Side-chain changes in a minibinder against ribosomal protein eL22

The target is the eukaryotic large ribosomal subunit protein eL22: MAITKKDNKAAKKAPVKFTIDCSSPANDGIFDIDSFEKFLHDRVKVGGRTGNLADAVAIAKGASGSLTITVQPNTQFPKRYIKYLTKKFLKKHQLRDWIRVISSSKNAYELRYFNIADADNDAEDDE

The starting design is a 63-residue minibinder: SYEEELERTYERLKRLLRRVLFRDVRKFKELLLILLAALAAESPREIARIIERLMREIRRALQ

The two are predicted to dock like this:
Amino acid sequence: MAITKKDNKAAKKAPVKFTIDCSSPANDGIFDIDSFEKFLHDRVKVGGRTGNLADAVAIAKGASGSLTITVQPNTQFPKRYIKYLTKKFLKKHQLRDWIRVISSSKNAYELRYFNIADADNDAEDDE
Amino acid sequence: SYEEELERTYERLKRLLRRVLFRDVRKFKELLLILLAALAAESPREIARIIERLMREIRRALQ
């Protein structure tokens, strides 16, 4: 007796939500979160194509000074891709030398100014 | 060349602004906005004027 199990792998996955807390530099007027949201809409690639997020990735403003990126299941969208795009935006706006992208939790990043505490943590990176 | 000199000046300003950040975060944020304005300026004359202001303010902050 053969029972096919090929279709028993039901899609039980929930969407993954990532957050990027931009509040510190945004409240200072240094970081333009609206421009960042637009940049992400224009630059996120799904299946190698940009400019069209399709149904797989949604980008919206969240709580004060943050963005939420919601990724549907079975979408190749690693957390590190968010860091890459955020660093690219920072470089475009000449902020890369002053603002770091820090992993704050499993699915979250935070923008922080480069300071003495960060310098101690980054000493091995400065060589 | 002008572009090479400007790039060297920008690197020097970044080093000085890191020193300001260490001493006075509020002043650092003010001066960073001025630096960003210089980067957005279109004419070499305006860029030079803004950089001159910025260097004066940095010296004052690092006294």

The site on the target brings together D28, G29 and I30, a largely loop-borne group of H93, Q94, L95, D97 and W98, and, further along the chain, Y113 in a strand and I116 in a helix. The binder faces this mixture of acidic, polar and hydrophobic groups with its helices 1 and 2. Nothing here is measured: all structures and outcomes are computed predictions. Each candidate is made from and compared with the reference, meaning the best design so far.

1. Is F28→Y predicted to make this a weaker binder of the target? Yes, weaker. In the reference, F28 on binder helix 2 rests against target W98 and Y113, whereas the tyrosine candidate cannot be placed on the target with confidence. Tyrosine adds only a hydroxyl, so this aromatic patch may lack the room or the partner for a polar group. F28 stays.

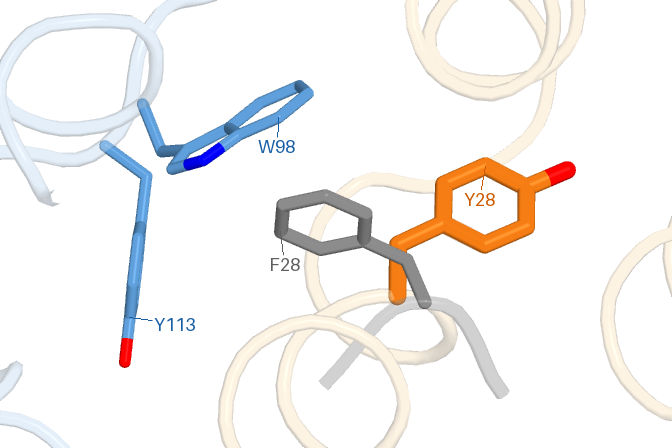
F28→Y beside target W98 and Y113, with the old side chain in gray, the new one in orange and target residues in blue. Dashes in these pictures mark polar contacts in a single prediction; the description keeps to bonds found in a majority of the models.

2. Is the L32→V candidate expected to bind the target more tightly than the reference? No; predicted binding is weaker. Binder L32, on helix 2, lies against target I30 and W98, and with valine no reliable arrangement of the complex emerges. Valine is shorter and less at home in a helix, so it may fail to span those hydrophobic side chains. L32 is retained.

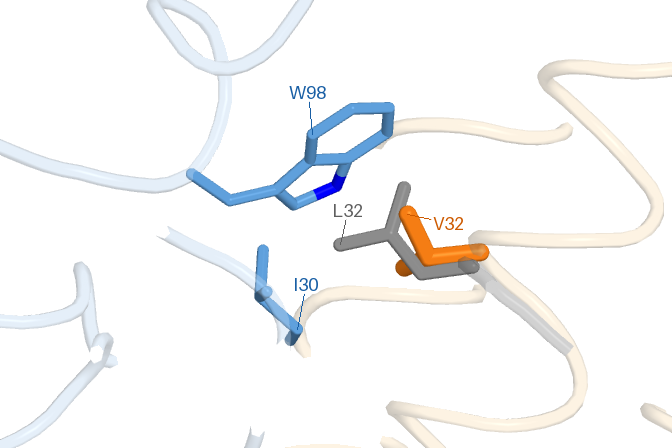
L32→V shown with target I30 and W98.

3. How does L39→R alter the way the binder recognises the target? Predicted recognition improves. Both the leucine and the arginine on binder helix 2 lean on target Q94, so the contacts alone do not explain the gain. A long side chain with a polar tip is plausibly a better neighbour for a glutamine amide. This candidate becomes the reference.

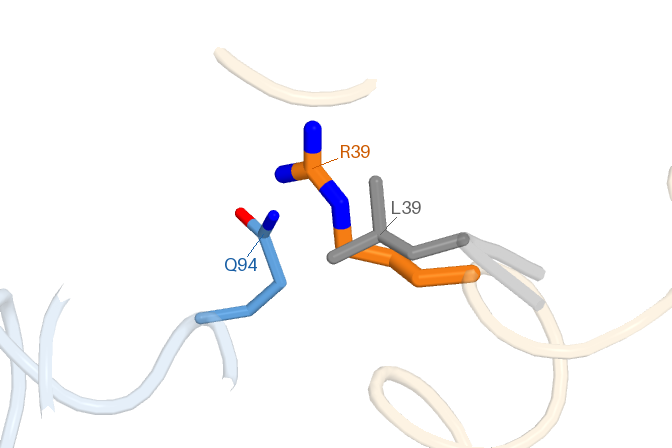
L39→R next to target Q94.

4. Does R18→V turn this into a better or a worse binder? A worse one, by prediction. R18 on binder helix 1 hydrogen-bonds to the backbone of target D97 and lies along W98 and F114; the valine candidate has no trustworthy placement. Valine's side chain cannot hydrogen-bond, and it branches close to the backbone, which helices disfavor. Either could contribute, and the change is dropped.

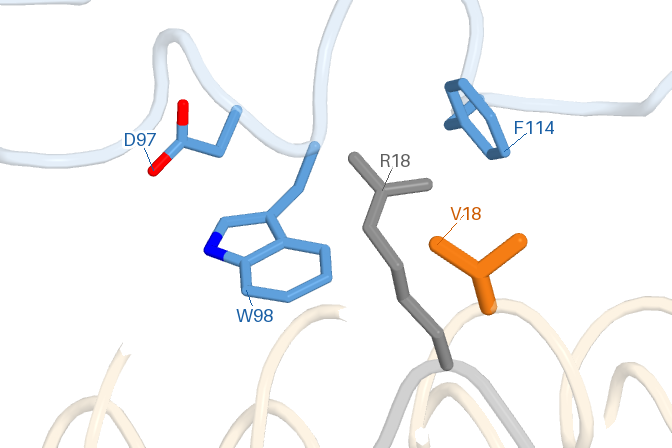
R18→V with target D97, W98 and F114.

5. Does L35→Y weaken the binder's predicted hold on the target? No, the modelled hold is far stronger. Position 35 on binder helix 2 meets target W98 both before and after. Since the partner is the same, the likely advantage is fit, with a broad aromatic ring complementing the flat tryptophan better than leucine does. Y35 joins R39 in the reference.

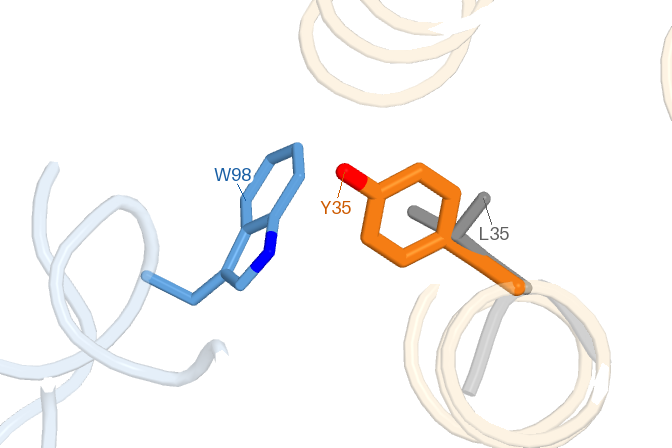
L35→Y alongside target W98.

6. Does the L21→A candidate bind more tightly than the reference in the model? Yes, it is predicted to bind more tightly. L21 on binder helix 1 sits against target N115, while alanine only grazes I116. A smaller contact does not itself explain a gain, though removing bulk may let the binder settle more comfortably. A21 is carried forward with Y35 and R39.

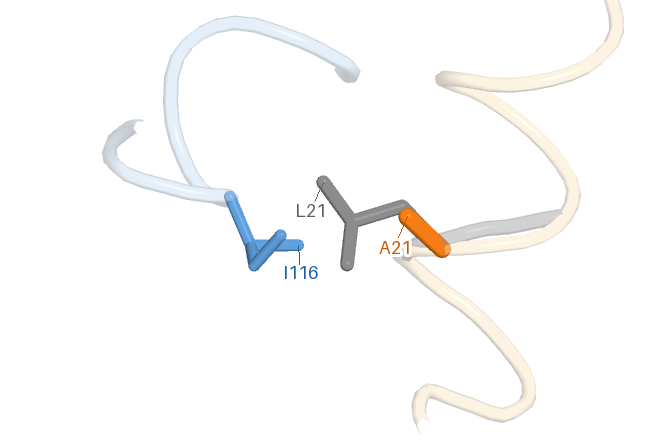
L21→A near target I116, with the old binder superimposed on the new pose.

7. What does F22→H do to recognition of the target? Predicted recognition is essentially unchanged. In the reference, F22 on binder helix 1 merely brushes target I116, and histidine makes an equally faint contact with A117. Trading one marginal contact for another appears to matter little, even with a more polar ring. The reference keeps F22.

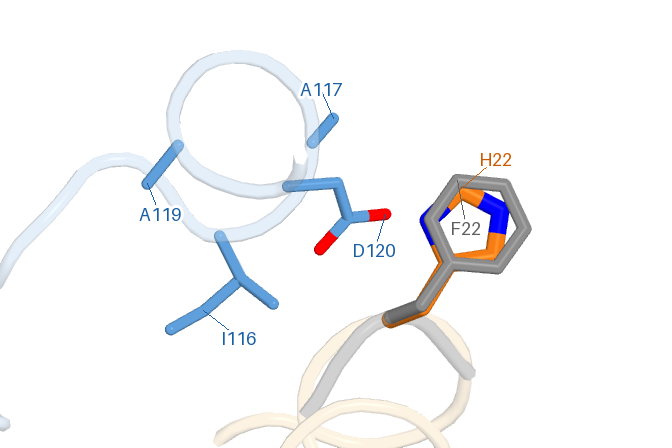
F22→H with target I116, A117, A119 and D120.

8. Would you expect F22→K to give a better or a worse binder? Neither; predicted binding stays comparable. The binder's lysine rests against target I116 more fully than phenylalanine does, presumably using the hydrocarbon part of its side chain. That fuller contact brings no evident benefit, and the change is not kept.

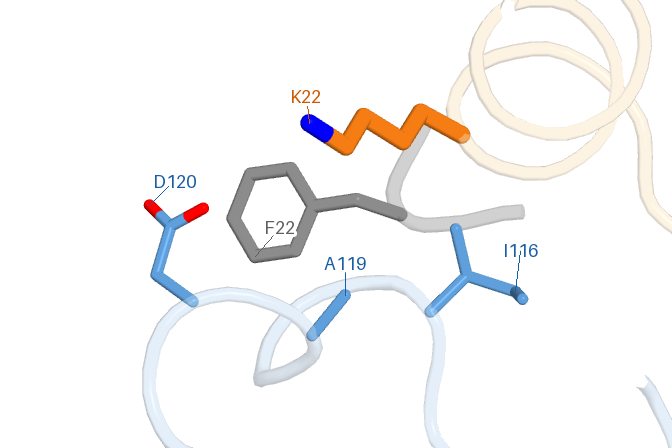
F22→K near target I116, A119 and D120.

9. Is L36→Y predicted to make the binder weaker? Yes, far weaker. L36 on binder helix 2 nestles among target I30, Q94 and L95. Tyrosine touches L95 and W98 and hydrogen-bonds to W98 and the Q94 backbone, but leaves I30. Meanwhile binder Y35 loses its contact with W98, and binder R39 no longer rests on Q94. The larger ring seems to unsettle its neighbours at a cost the hydrogen bonds cannot repay. L36 stays.

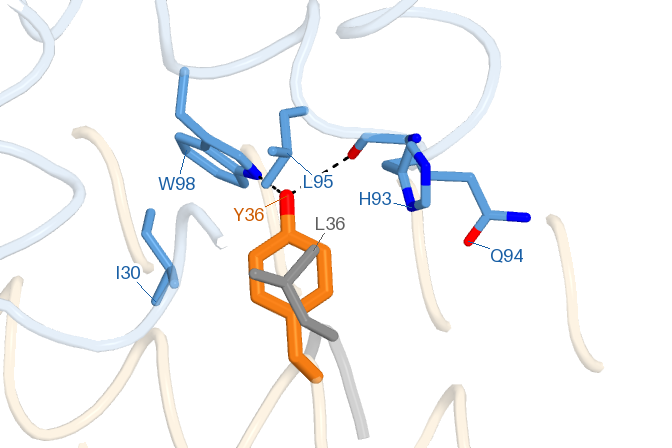
L36→Y among target I30, H93, Q94, L95 and W98.

10. Is the F22→V candidate expected to hold the target more tightly than the reference? No, computed binding is essentially unchanged. Valine on binder helix 1 gives up phenylalanine's light touch on target I116 and finds no lasting partner. Together with histidine and lysine, this suggests that position 22 is peripheral. The reference stands.

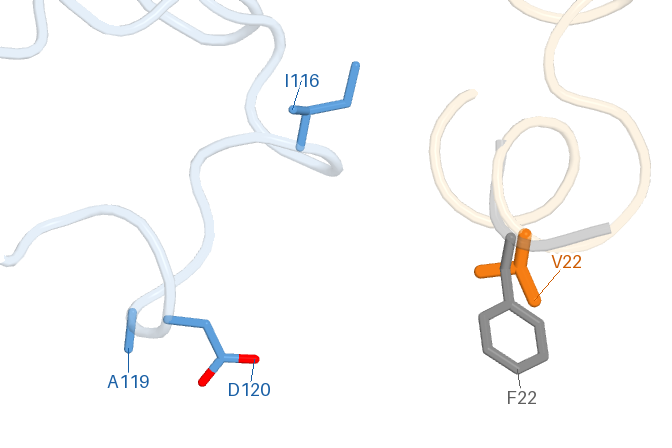
F22→V shown with target I116, A119 and D120.

11. How does L36→I affect the way the binder recognises the target? Predicted recognition worsens sharply. Isoleucine on binder helix 2 keeps the contact with target L95 but loses those with I30 and Q94. It matches leucine in size and is similarly hydrophobic, but branches nearer the backbone. Taken with the tyrosine result, this points to a spot that selects for shape. L36 is retained.

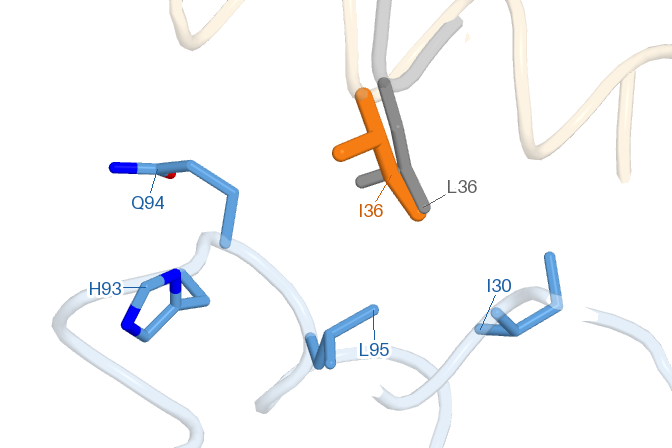
L36→I among target I30, H93, Q94 and L95.

12. Does R15→K make for a better or a worse binder? Neither; the two are comparable in the prediction. Arginine at this position on binder helix 1 has no persistent contact with the target, and nor does lysine. The swap also preserves the positive charge, so the target probably sees little difference. R15 remains.

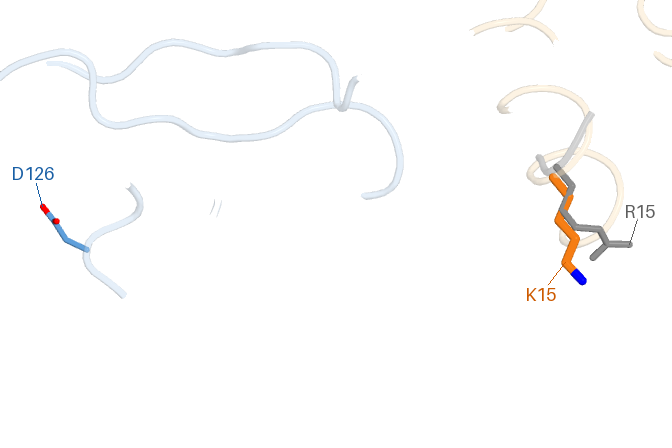
R15→K shown with target D126.

13. Does L16→K weaken modelled binding to the target? No, it stays about the same. L16 on binder helix 1 has no stable target partner, whereas lysine reaches E127. Binder R15 also gains contact with target D122, and binder A21 with I116. D122 and E127 lie in the target's acidic tail, which may be too mobile to give much purchase. The change is set aside.

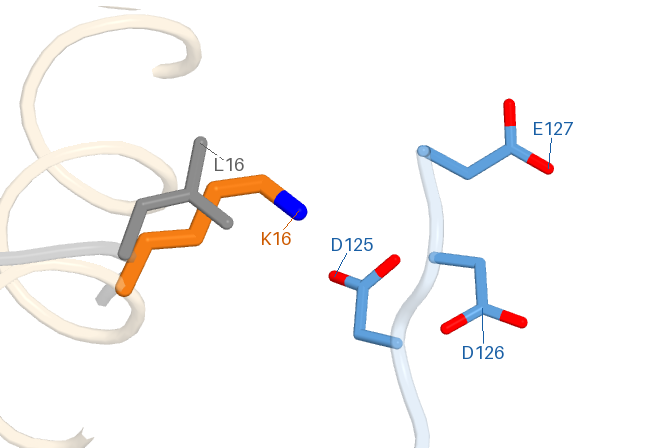
L16→K with target D125, D126 and E127.

14. Is the K29→H candidate predicted to bind more tightly than the reference? No; predicted binding is far weaker. K29 on binder helix 2 forms a salt bridge with target D28 and lies against both D28 and Y113. With histidine, the binder's position on the target becomes uncertain. Histidine is shorter and mostly uncharged at neutral pH, so loss of the charge pair is a likely cause. K29 stays.

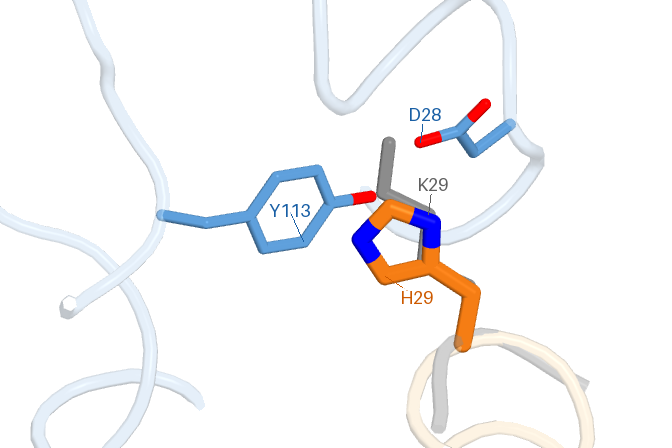
K29→H beside target D28 and Y113.

15. How does R19→Q alter recognition of the target? It is essentially unchanged in the model. Neither side chain at this position on binder helix 1 engages the target consistently. Removing a positive charge appears to cost little when that charge has no settled partner, and the reference keeps R19.

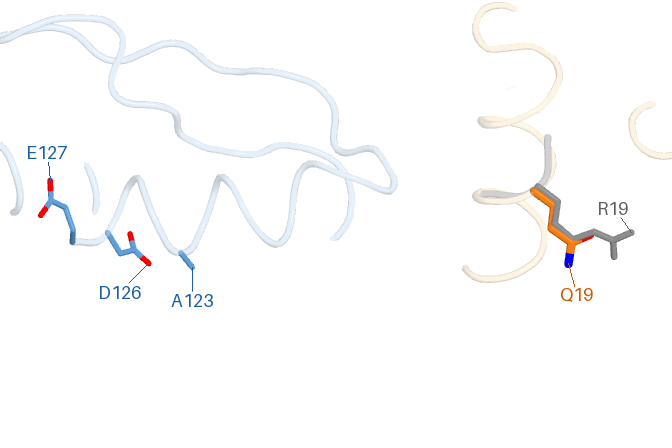
R19→Q with target A123, D126 and E127.

16. Would you judge the binder better or worse after R39→H? Neither; its predicted binding is comparable. In the current reference, R39 on binder helix 2 both touches target Q94 and hydrogen-bonds to it. Histidine keeps the touch without the bond, while binder A21 gains contact with target I116. The hydrogen bond therefore seems dispensable, at least with another polar side chain in place. R39 is retained.

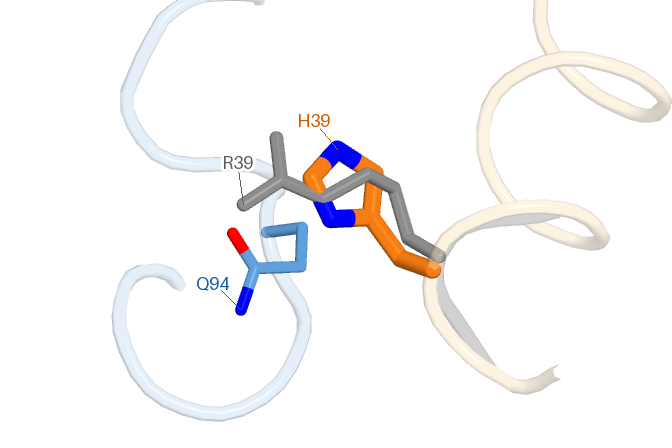
R39→H next to target Q94.

17. Is K29→Q expected to make this a weaker binder? Yes, much weaker in the prediction. Glutamine on binder helix 2 still lies against target Y113, and it hydrogen-bonds to D28, but the lysine's salt bridge is gone. Keeping both partners is evidently not enough. As with histidine, the result suggests that the positive charge facing D28 is what counts. The change is dropped.

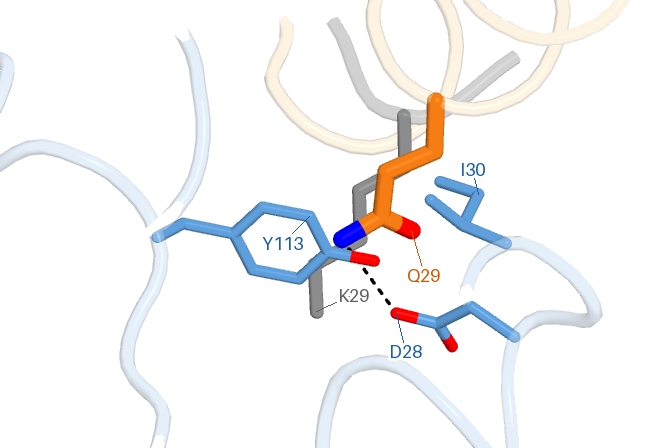
K29→Q with target D28, I30 and Y113.

18. Does the R18→N candidate bind more tightly than the reference in the model? No, predicted binding is essentially unchanged. In this reference, R18 on binder helix 1 only skims target D97 and W98, while asparagine hydrogen-bonds to W98. Binder A21 gains contact with I116 and a backbone-to-backbone hydrogen bond with A117, and binder F22 meets N115. However, binder K14 no longer rests on D97, nor binder L36 on I30, so gains and losses may cancel. Asparagine's polarity may explain the contrast with valine, although that change is made in an earlier reference. R18 stays.

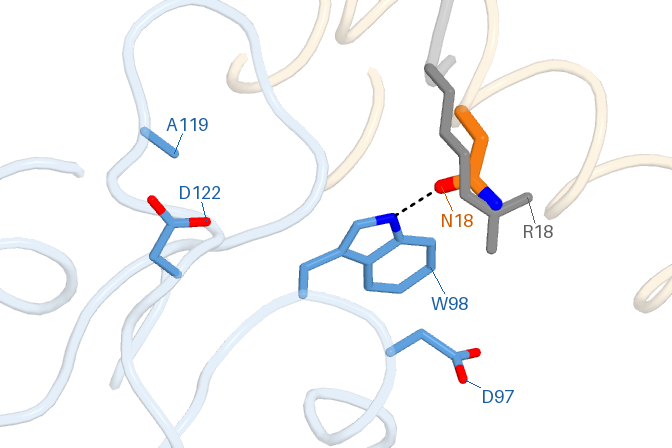
R18→N with target D97, W98, A119 and D122.

The best design overall carries L21→A, L35→Y and L39→R. It is predicted to bind far better than the starting design, and its interface is modelled with confidence.

Its sequence is: SYEEELERTYERLKRLLRRVAFRDVRKFKELLLIYLAARAAESPREIARIIERLMREIRRALQ

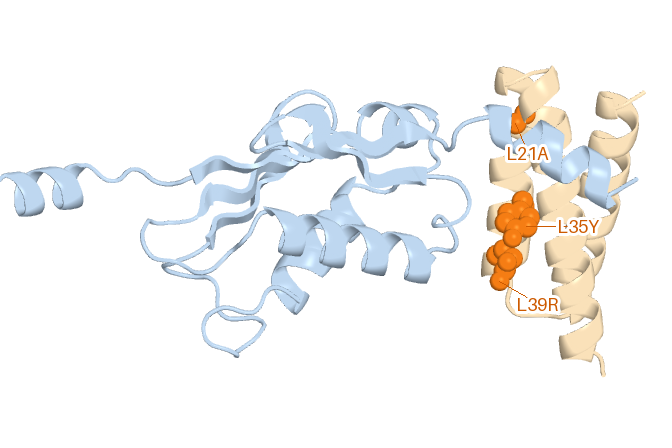
The whole final complex, with the target in pale blue, the binder in pale orange and the side chains that differ from the start as orange spheres.

The predictions favor a binder whose helix 2 covers the hydrophobic surface formed by target W98, I30 and L95. Around W98, they prefer phenylalanine at binder position 28, leucine at 32 and tyrosine at 35. Position 36 calls for leucine's particular shape against I30, Q94 and L95. Binder L17 on W98, L33 on I30 and the salt bridge from K14 to D97 also belong to the interface, though no candidate tests them.

Among the polar contacts, the predictions favor lysine at binder position 29, paired with target D28, and a polar side chain such as arginine or histidine at 39, beside Q94. On helix 1, a small residue suits 21, and arginine or asparagine serves at 18. Positions 15, 16, 19 and 22 are indifferent to the changes tried.

The changes most strongly disfavored are replacing the charged lysine at 29 and enlarging or rebranching the leucine at 36, followed by a hydroxyl on the ring at 28 or valine at 18 or 32. In these predictions, new hydrogen bonds are no substitute for a close hydrophobic fit and the salt bridge to D28.